The target is a PH domain-containing protein, possibly one domain of it: MERSTSAMKQEEWIKNLKLAIIKEDIESIASLIKTLDPHQGKLEEIRALLQEAIKIVSSKKESIAQDIKKLQRASKYIK

The starting binder is a nanobody, numbered sequentially along its chain: QVQLQESGGGLVQAGGSLRLSCAASGSTLSIYAMGWYRQAPGKEREFVAAILSNGGTYYADSVKGRFTISRDNAKNTVYLQMNSLKPEDTAVYYCAVLSNSGPLRLYWGQGTQVTVSS

In silico complex, binder last:
Amino acid sequence: MERSTSAMKQEEWIKNLKLAIIKEDIESIASLIKTLDPHQGKLEEIRALLQEAIKIVSSKKESIAQDIKKLQRASKYIK
Amino acid sequence: QVQLQESGGGLVQAGGSLRLSCAASGSTLSIYAMGWYRQAPGKEREFVAAILSNGGTYYADSVKGRFTISRDNAKNTVYLQMNSLKPEDTAVYYCAVLSNSGPLRLYWGQGTQVTVSS
């Protein structure tokens, strides 16, 4: 079912972000943020992961860090 | 806060084996991933292996087939079995843990020295 498939895609996305964070894989983080779907739930967990991702990419990849900050801020307004 | 204690490093001959351990402790642990990094003198720290909470394992190409990562969930302990060691594996090995124990953070151990003699 589509809702079930969307939940599986969101779980896989979160798994890939956790992997990218522990690998400090800046390029994978950058790719993942382009496909974030804030309407599929788990926003508290995603926000926390993005805070850590920002630390990893900060001074070295400023444009990526700014994109992550925009998504993190936007997630506060999605209910 | 999360405290990490590595052990198992040492001096070993090329072709030999070592098993590293890293125990994570703290008041509340929600562990998402555990892994190992290494840093040789004068080089940047590099990823070695990770294990996710779902059991998935991931390795750097340079160690595939020789190193095995595993975990004991009851002890919040990650292991790195290192076989067929080479002099180029000589490094300080660092435990890393992605955990939500209040703040979600990537926590780092103090490191354990592995020296592989030719």

All structures and binding changes here are computed predictions, not experimental observations.

The first mutant changes the binder's tyrosine 32 to alanine, alanine 50 to proline and leucine 52 to alanine. Applied to the starting design, this is predicted to disfavor binding strongly. Tyr32 in CDR1 rests on the target's Lys18, while in CDR2 Ala50 grazes its Ile22 and Leu52 meets its Lys15. The mutant has no reliable pose. Lost packing or proline's rigid backbone could be responsible.

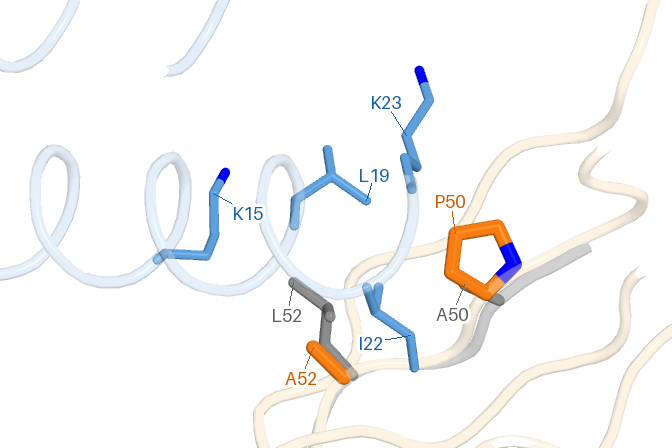
Alanine 50 to proline and leucine 52 to alanine, overlaid on the earlier pose near target Lys15, Leu19, Ile22 and Lys23, with old side chains gray, new ones orange and target residues blue. These views use one predicted model apiece and draw its polar contacts as dashes; the text counts only contacts that most of the models share.

Consider arginine 105 to aspartate, in CDR3. Predicted affinity falls far below that of the starting design. Arg105 lies near the target's positively charged Lys55, so reversing its charge looks sensible, yet no convincing complex forms. That one pairing does not explain the result.

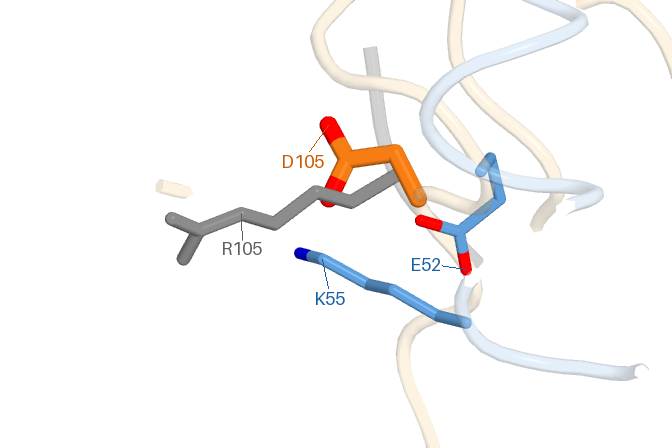
Arginine 105 to aspartate, overlaid on the earlier pose near target Glu52 and Lys55.

Changing leucine 106 to phenylalanine, also in CDR3, leaves the nanobody a much stronger binder in the prediction. Leu106 lies against the target's Ile22 and Glu52, with a backbone hydrogen bond to the latter. Phe106 gives up that bond but keeps both neighbors and reaches Ile21, while the binder's Tyr32 gains contact with Ile22. The broad ring probably covers these hydrophobic helix residues more fully. This becomes the best design so far.

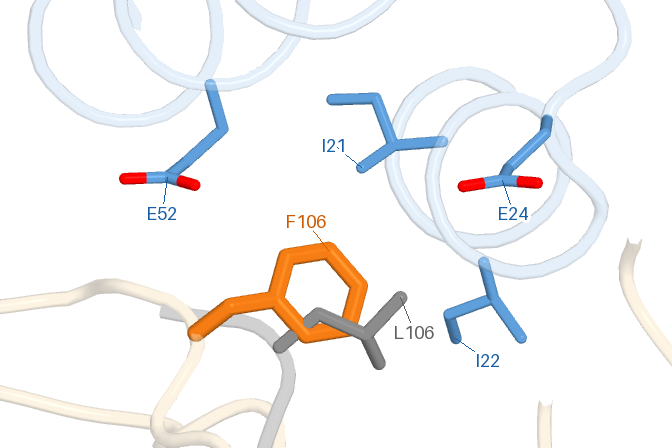
Leucine 106 to phenylalanine, with target Ile21, Ile22, Glu24 and Glu52.

With tyrosine 32 to isoleucine, the modelled binder holds the target far more loosely than the best design so far. Tyr32 spans the target's Lys18 and Ile22, whereas the mutant finds no dependable pose. Hydrophobicity alone seems insufficient here.

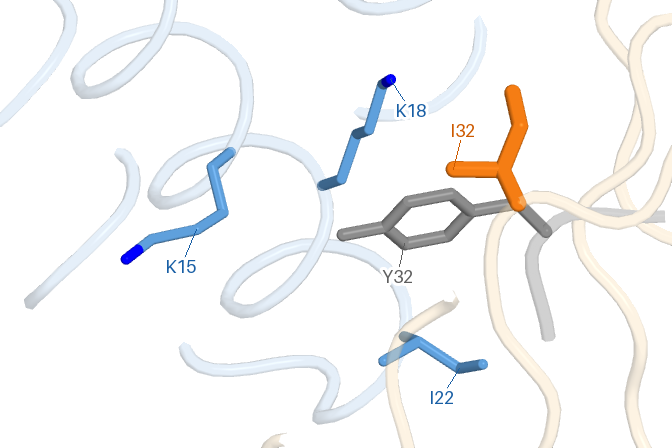
Tyrosine 32 to isoleucine, with target Lys15, Lys18 and Ile22.

Following tyrosine 58 to asparagine, the target is expected to be bound far worse. This CDR2 ring sits on the target's Leu19, and without it the docking is uncertain. A small polar amide is probably a poor cover for leucine.

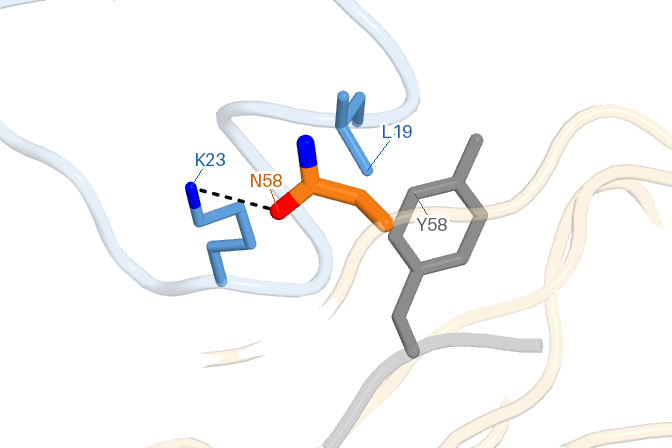
Tyrosine 58 to asparagine, with target Leu19 and Lys23.

Together, tyrosine 32 to phenylalanine, asparagine 54 to glycine and phenylalanine 106 to arginine strongly disfavor predicted binding. Phe32 loses steady contact with the target, and position 54 has none before or after. Arg106 trades the ring's packing for a hydrogen bond to the target's Ile21 backbone and a salt bridge with its Glu24, while the binder's Leu104 leaves the target's Glu45. The new polar bonds apparently cannot offset the combined losses.

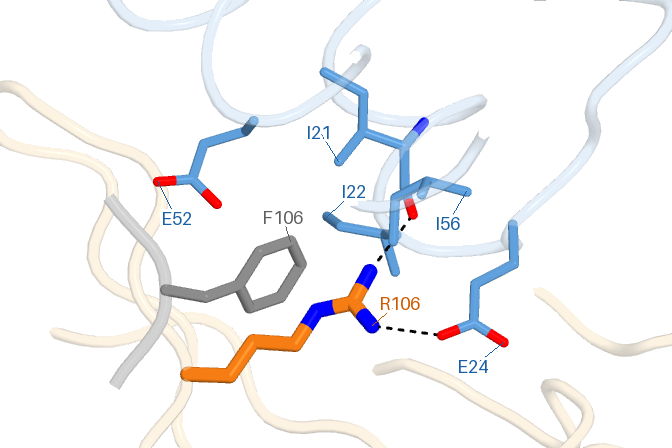
Phenylalanine 106 to arginine, with target Ile21, Ile22, Glu24, Glu52 and Ile56.

Consider phenylalanine 106 to serine. Computed affinity is lower than for the best design so far. Ser106 makes no lasting contact, and the binder's Tyr32 and Ala33 also lose their hold. Its Leu104 picks up the target's Lys18 and Ile21, and its Phe47 picks up Glu24. The ring may therefore help seat CDR1 as well as supply its own packing.

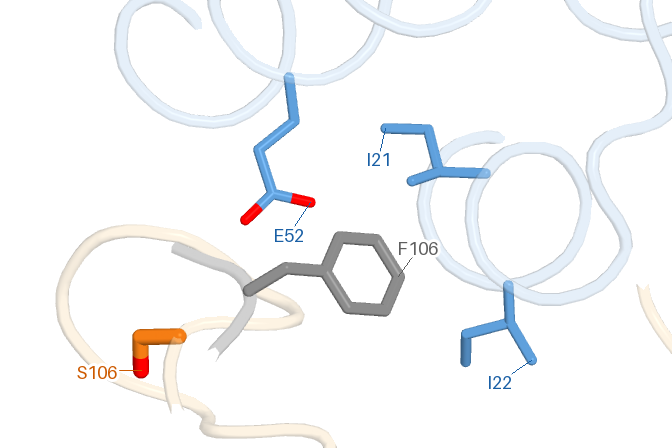
Phenylalanine 106 to serine, with target Ile21, Ile22 and Glu52.

Serine 99 to asparagine, asparagine 100 to aspartate and leucine 104 to proline, all in CDR3, leave the nanobody a stronger predicted binder. Position 99 has no steady contact either way. At 100, a hydrogen bond to the target's Lys18 becomes a salt bridge. Pro104 retains the target's Glu45 and Leu49 but drops Ala48. Charge pairing and a stiffer loop are both plausible benefits, though neither is isolated. All three mutations join Phe106 in the best design so far.

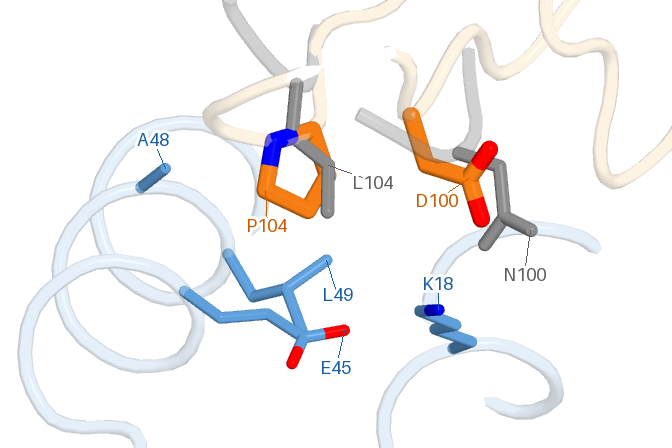
Leucine 104 to proline and asparagine 100 to aspartate, with target Lys18, Glu45, Ala48 and Leu49.

With tyrosine 32 to leucine, proline 103 to glutamate and phenylalanine 106 to methionine, the model binds the target far more loosely than this updated design. No credible pose emerges. Both rings on the target's Ile22 are gone, and an acid replaces the proline beside the target's acidic Glu44. Any of these could contribute.

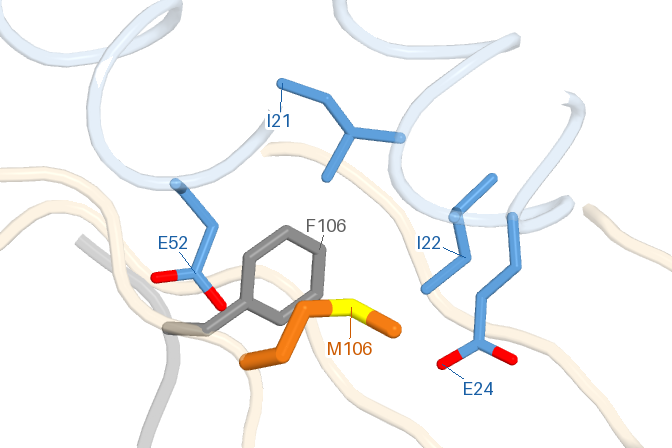
Phenylalanine 106 to methionine, with target Ile21, Ile22, Glu24 and Glu52.

Following tyrosine 32 to isoleucine, now on the updated design, the target is predicted to be bound far worse. The pose is again unresolved, so the revised CDR3 does not seem to replace tyrosine's packing on the target's Lys18 and Ile22.

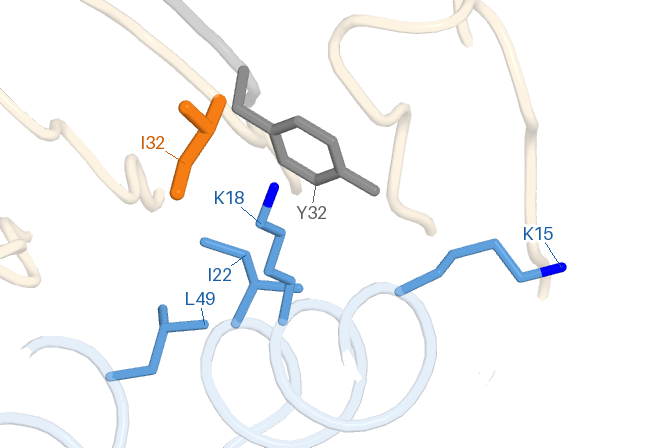
Tyrosine 32 to isoleucine, with target Lys15, Lys18, Ile22 and Leu49.

Applied to the best design so far, phenylalanine 106 to tyrosine strongly disfavors modelled binding. The ring keeps the target's Ile22 and Glu52 but loses Ile21, and the binder's framework Glu44 shifts from the target's Ser63 to Lys60. The added hydroxyl may be hard to accommodate at this hydrophobic patch.

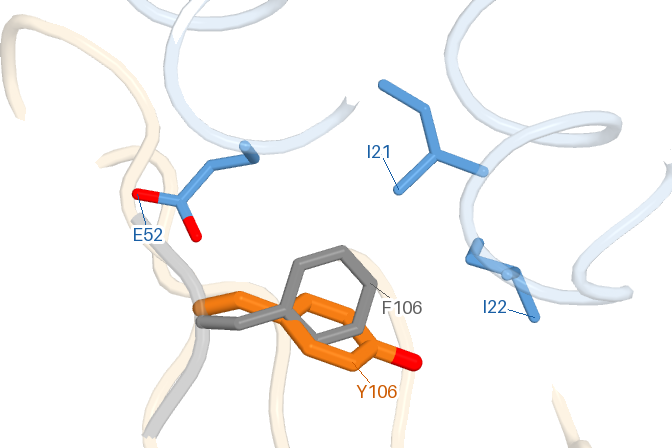
Phenylalanine 106 to tyrosine, with target Ile21, Ile22 and Glu52.

Consider alanine 33 to proline, proline 103 to threonine and arginine 105 to glycine. Predicted affinity is sharply lowered. The original residues contact the target's Ile22, Glu44 and, faintly, Glu52, respectively, and the mutant has no trustworthy pose. Each mutation alters backbone flexibility, so the loops may have changed shape.

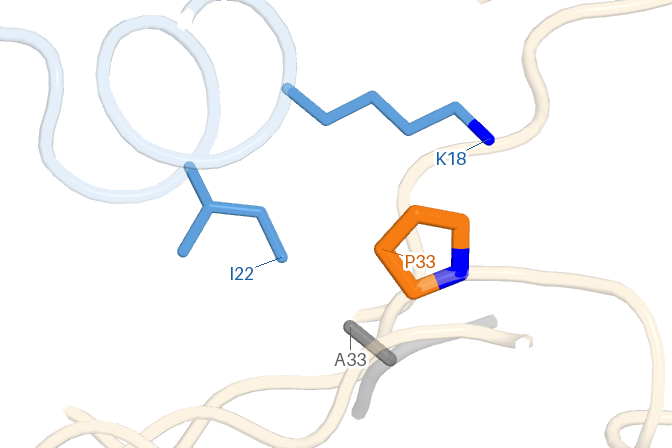
Alanine 33 to proline, with target Lys18 and Ile22.

Arginine 105 to tyrosine leaves the nanobody a much weaker binder by prediction. Arg105 only skims the target's Glu52, whereas Tyr105 settles onto its Glu45 and Ala48. Despite some new contacts elsewhere, the binder's Pro104 loses its packing, Phe106 exchanges the target's Ile22 for Leu49, and Asp100 approaches the like-charged Glu45. The new ring seems to gain contact by displacing its neighbors.

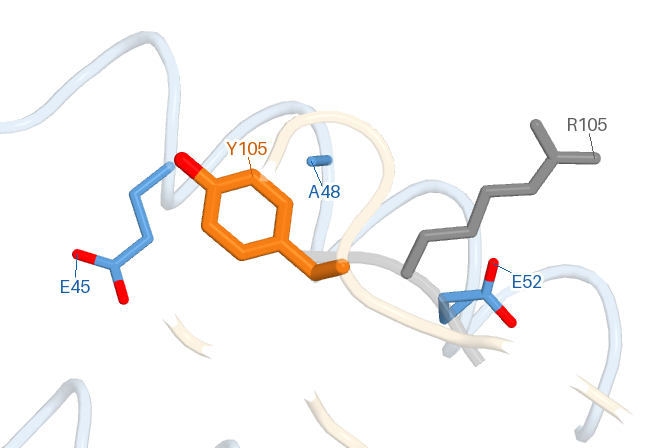
Arginine 105 to tyrosine, with target Glu45, Ala48 and Glu52.

With proline 104 to tyrosine, arginine 105 to leucine and phenylalanine 106 to asparagine, computed binding is far looser. No clear pose survives. This stretch normally covers the target's Glu45, Leu49, Glu52, Ile21 and Ile22. Losing Phe106 could matter, but the other mutations may share the cost.

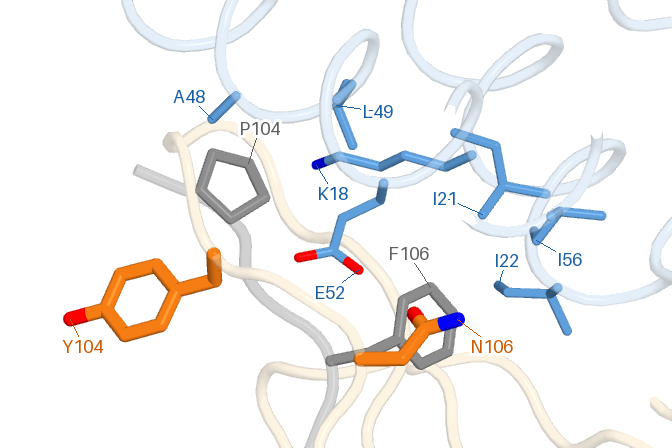
Proline 104 to tyrosine and phenylalanine 106 to asparagine, overlaid on the earlier pose near target Lys18, Ile21, Ile22, Ala48, Leu49, Glu52 and Ile56.

Following tyrosine 32 to aspartate, the target is expected to be bound worse than by the best design so far. Asp32 forms a salt bridge with the target's Lys18 but abandons Ile22. The binder's Asp100 and Arg105 also end up near like charges, the target's Glu45 and Lys55. The bridge may explain why the drop is milder than with isoleucine.

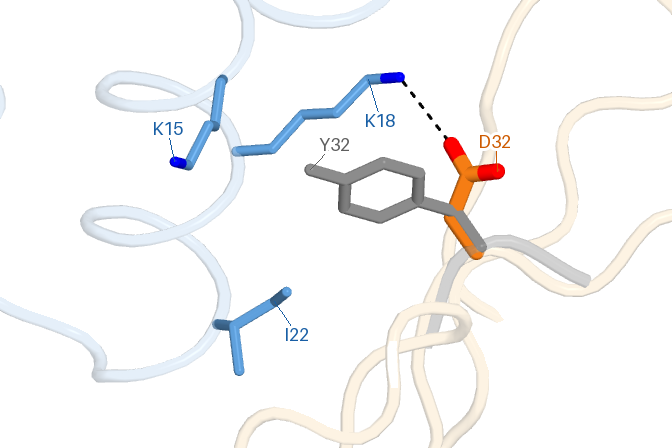
Tyrosine 32 to aspartate, with target Lys15, Lys18 and Ile22.

Combining tyrosine 32 to arginine, leucine 52 to tryptophan and aspartate 100 to serine heavily disfavors predicted binding. The complex has no well-defined pose. A positive charge replaces the ring beside the target's Lys18, the salt bridge to that lysine is removed, and a bulky side chain replaces one that just brushed its Ile22. Their effects cannot be separated.

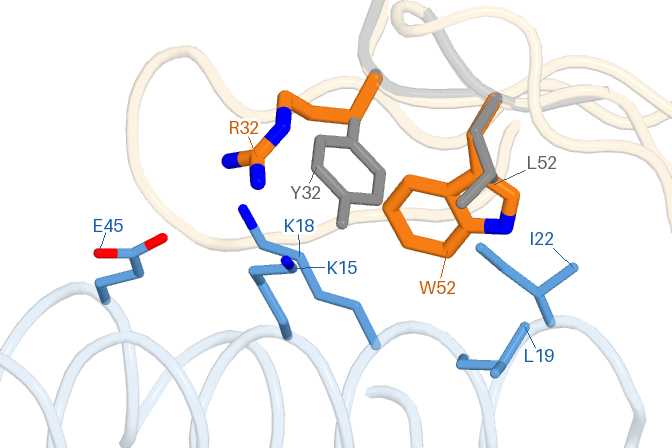
Tyrosine 32 to arginine and leucine 52 to tryptophan, overlaid on the earlier pose near target Lys15, Lys18, Leu19, Ile22 and Glu45.

Consider tyrosine 32 to leucine on its own. Modelled affinity is greatly lowered. Like isoleucine, leucine yields no reliable pose, suggesting that a shorter aliphatic side chain cannot span the target's Lys18 and Ile22 as tyrosine does.

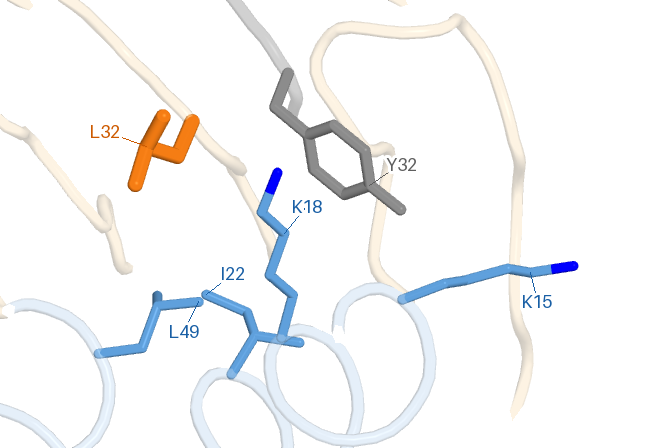
Tyrosine 32 to leucine, with target Lys15, Lys18, Ile22 and Leu49.

Proline 103 to histidine leaves the nanobody about as good a binder in the prediction. Contact moves from the target's Glu44 to its Ala48. The binder's Gly102 gains a backbone-to-backbone hydrogen bond with the target's Glu45, while Asp100 loses its salt bridge. These changes may roughly cancel, and the mutation is not carried forward.

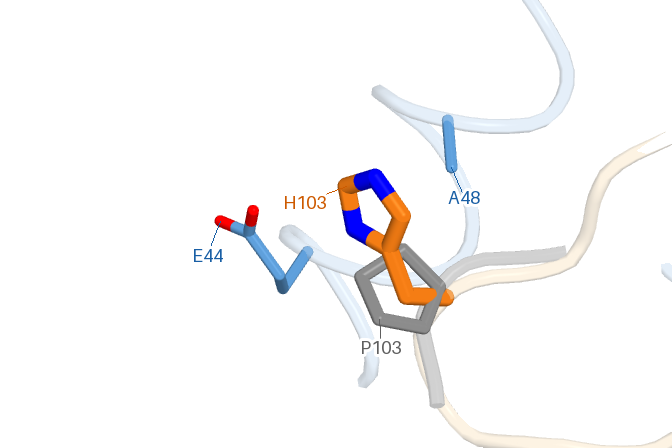
Proline 103 to histidine, with target Glu44 and Ala48.

With leucine 98 to methionine, proline 104 to isoleucine and arginine 105 to glutamate, the target is predicted to be held far more loosely. In CDR3, Met98 keeps the target's Ile22 but loses Lys18, and Ile104 only skims the helix that proline rested on. Glu105 sits near the target's like-charged Glu52, which Phe106 no longer contacts. Poorer packing and repulsion could both contribute.

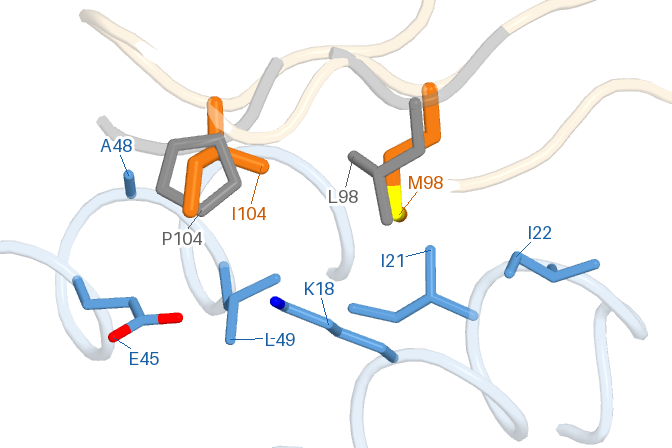
Proline 104 to isoleucine and leucine 98 to methionine, with target Lys18, Ile21, Ile22, Glu45, Ala48 and Leu49.

The best design overall carries serine 99 to asparagine, asparagine 100 to aspartate, leucine 104 to proline and leucine 106 to phenylalanine. It is predicted to bind far better than the start, with moderate confidence in its interface: QVQLQESGGGLVQAGGSLRLSCAASGSTLSIYAMGWYRQAPGKEREFVAAILSNGGTYYADSVKGRFTISRDNAKNTVYLQMNSLKPEDTAVYYCAVLNDSGPPRFYWGQGTQVTVSS

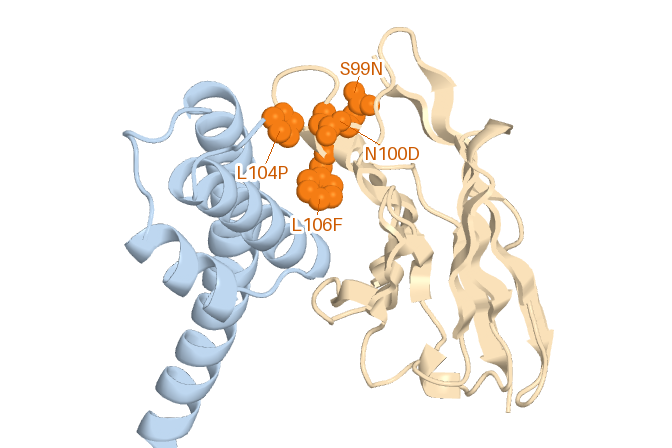
The whole final complex, with the target pale blue, the binder pale orange and side chains that differ from the start as orange spheres.

The predictions favor a binder that surrounds the target's Ile22 with hydrophobic side chains, here Tyr32, Ala33, Tyr37, Phe47, Leu98 and Phe106. Phenylalanine is the best residue tried at 106, where it also reaches the target's Ile21 and Glu52. Tyrosine is preferred at 32, spanning the target's Lys18 and Ile22, and outperforms asparagine at 58, over its Leu19.

Around this core, the favored design pairs its Asp100, Arg45 and Glu44 with the target's Lys18, Glu24 and Lys60, respectively, and rests Pro104 on the target's Glu45 and Leu49. Asp100 and Pro104 are supported only as part of a group, and the framework pairs are untested. Position 103 tolerates histidine as well as proline.

The predictions argue against aliphatic replacements at 32, polar groups at 106, and trading core packing for a salt bridge. They also favor keeping Arg105 despite its slight contact, since every mutant that replaces it, including those with an acid or a ring there, fares far worse.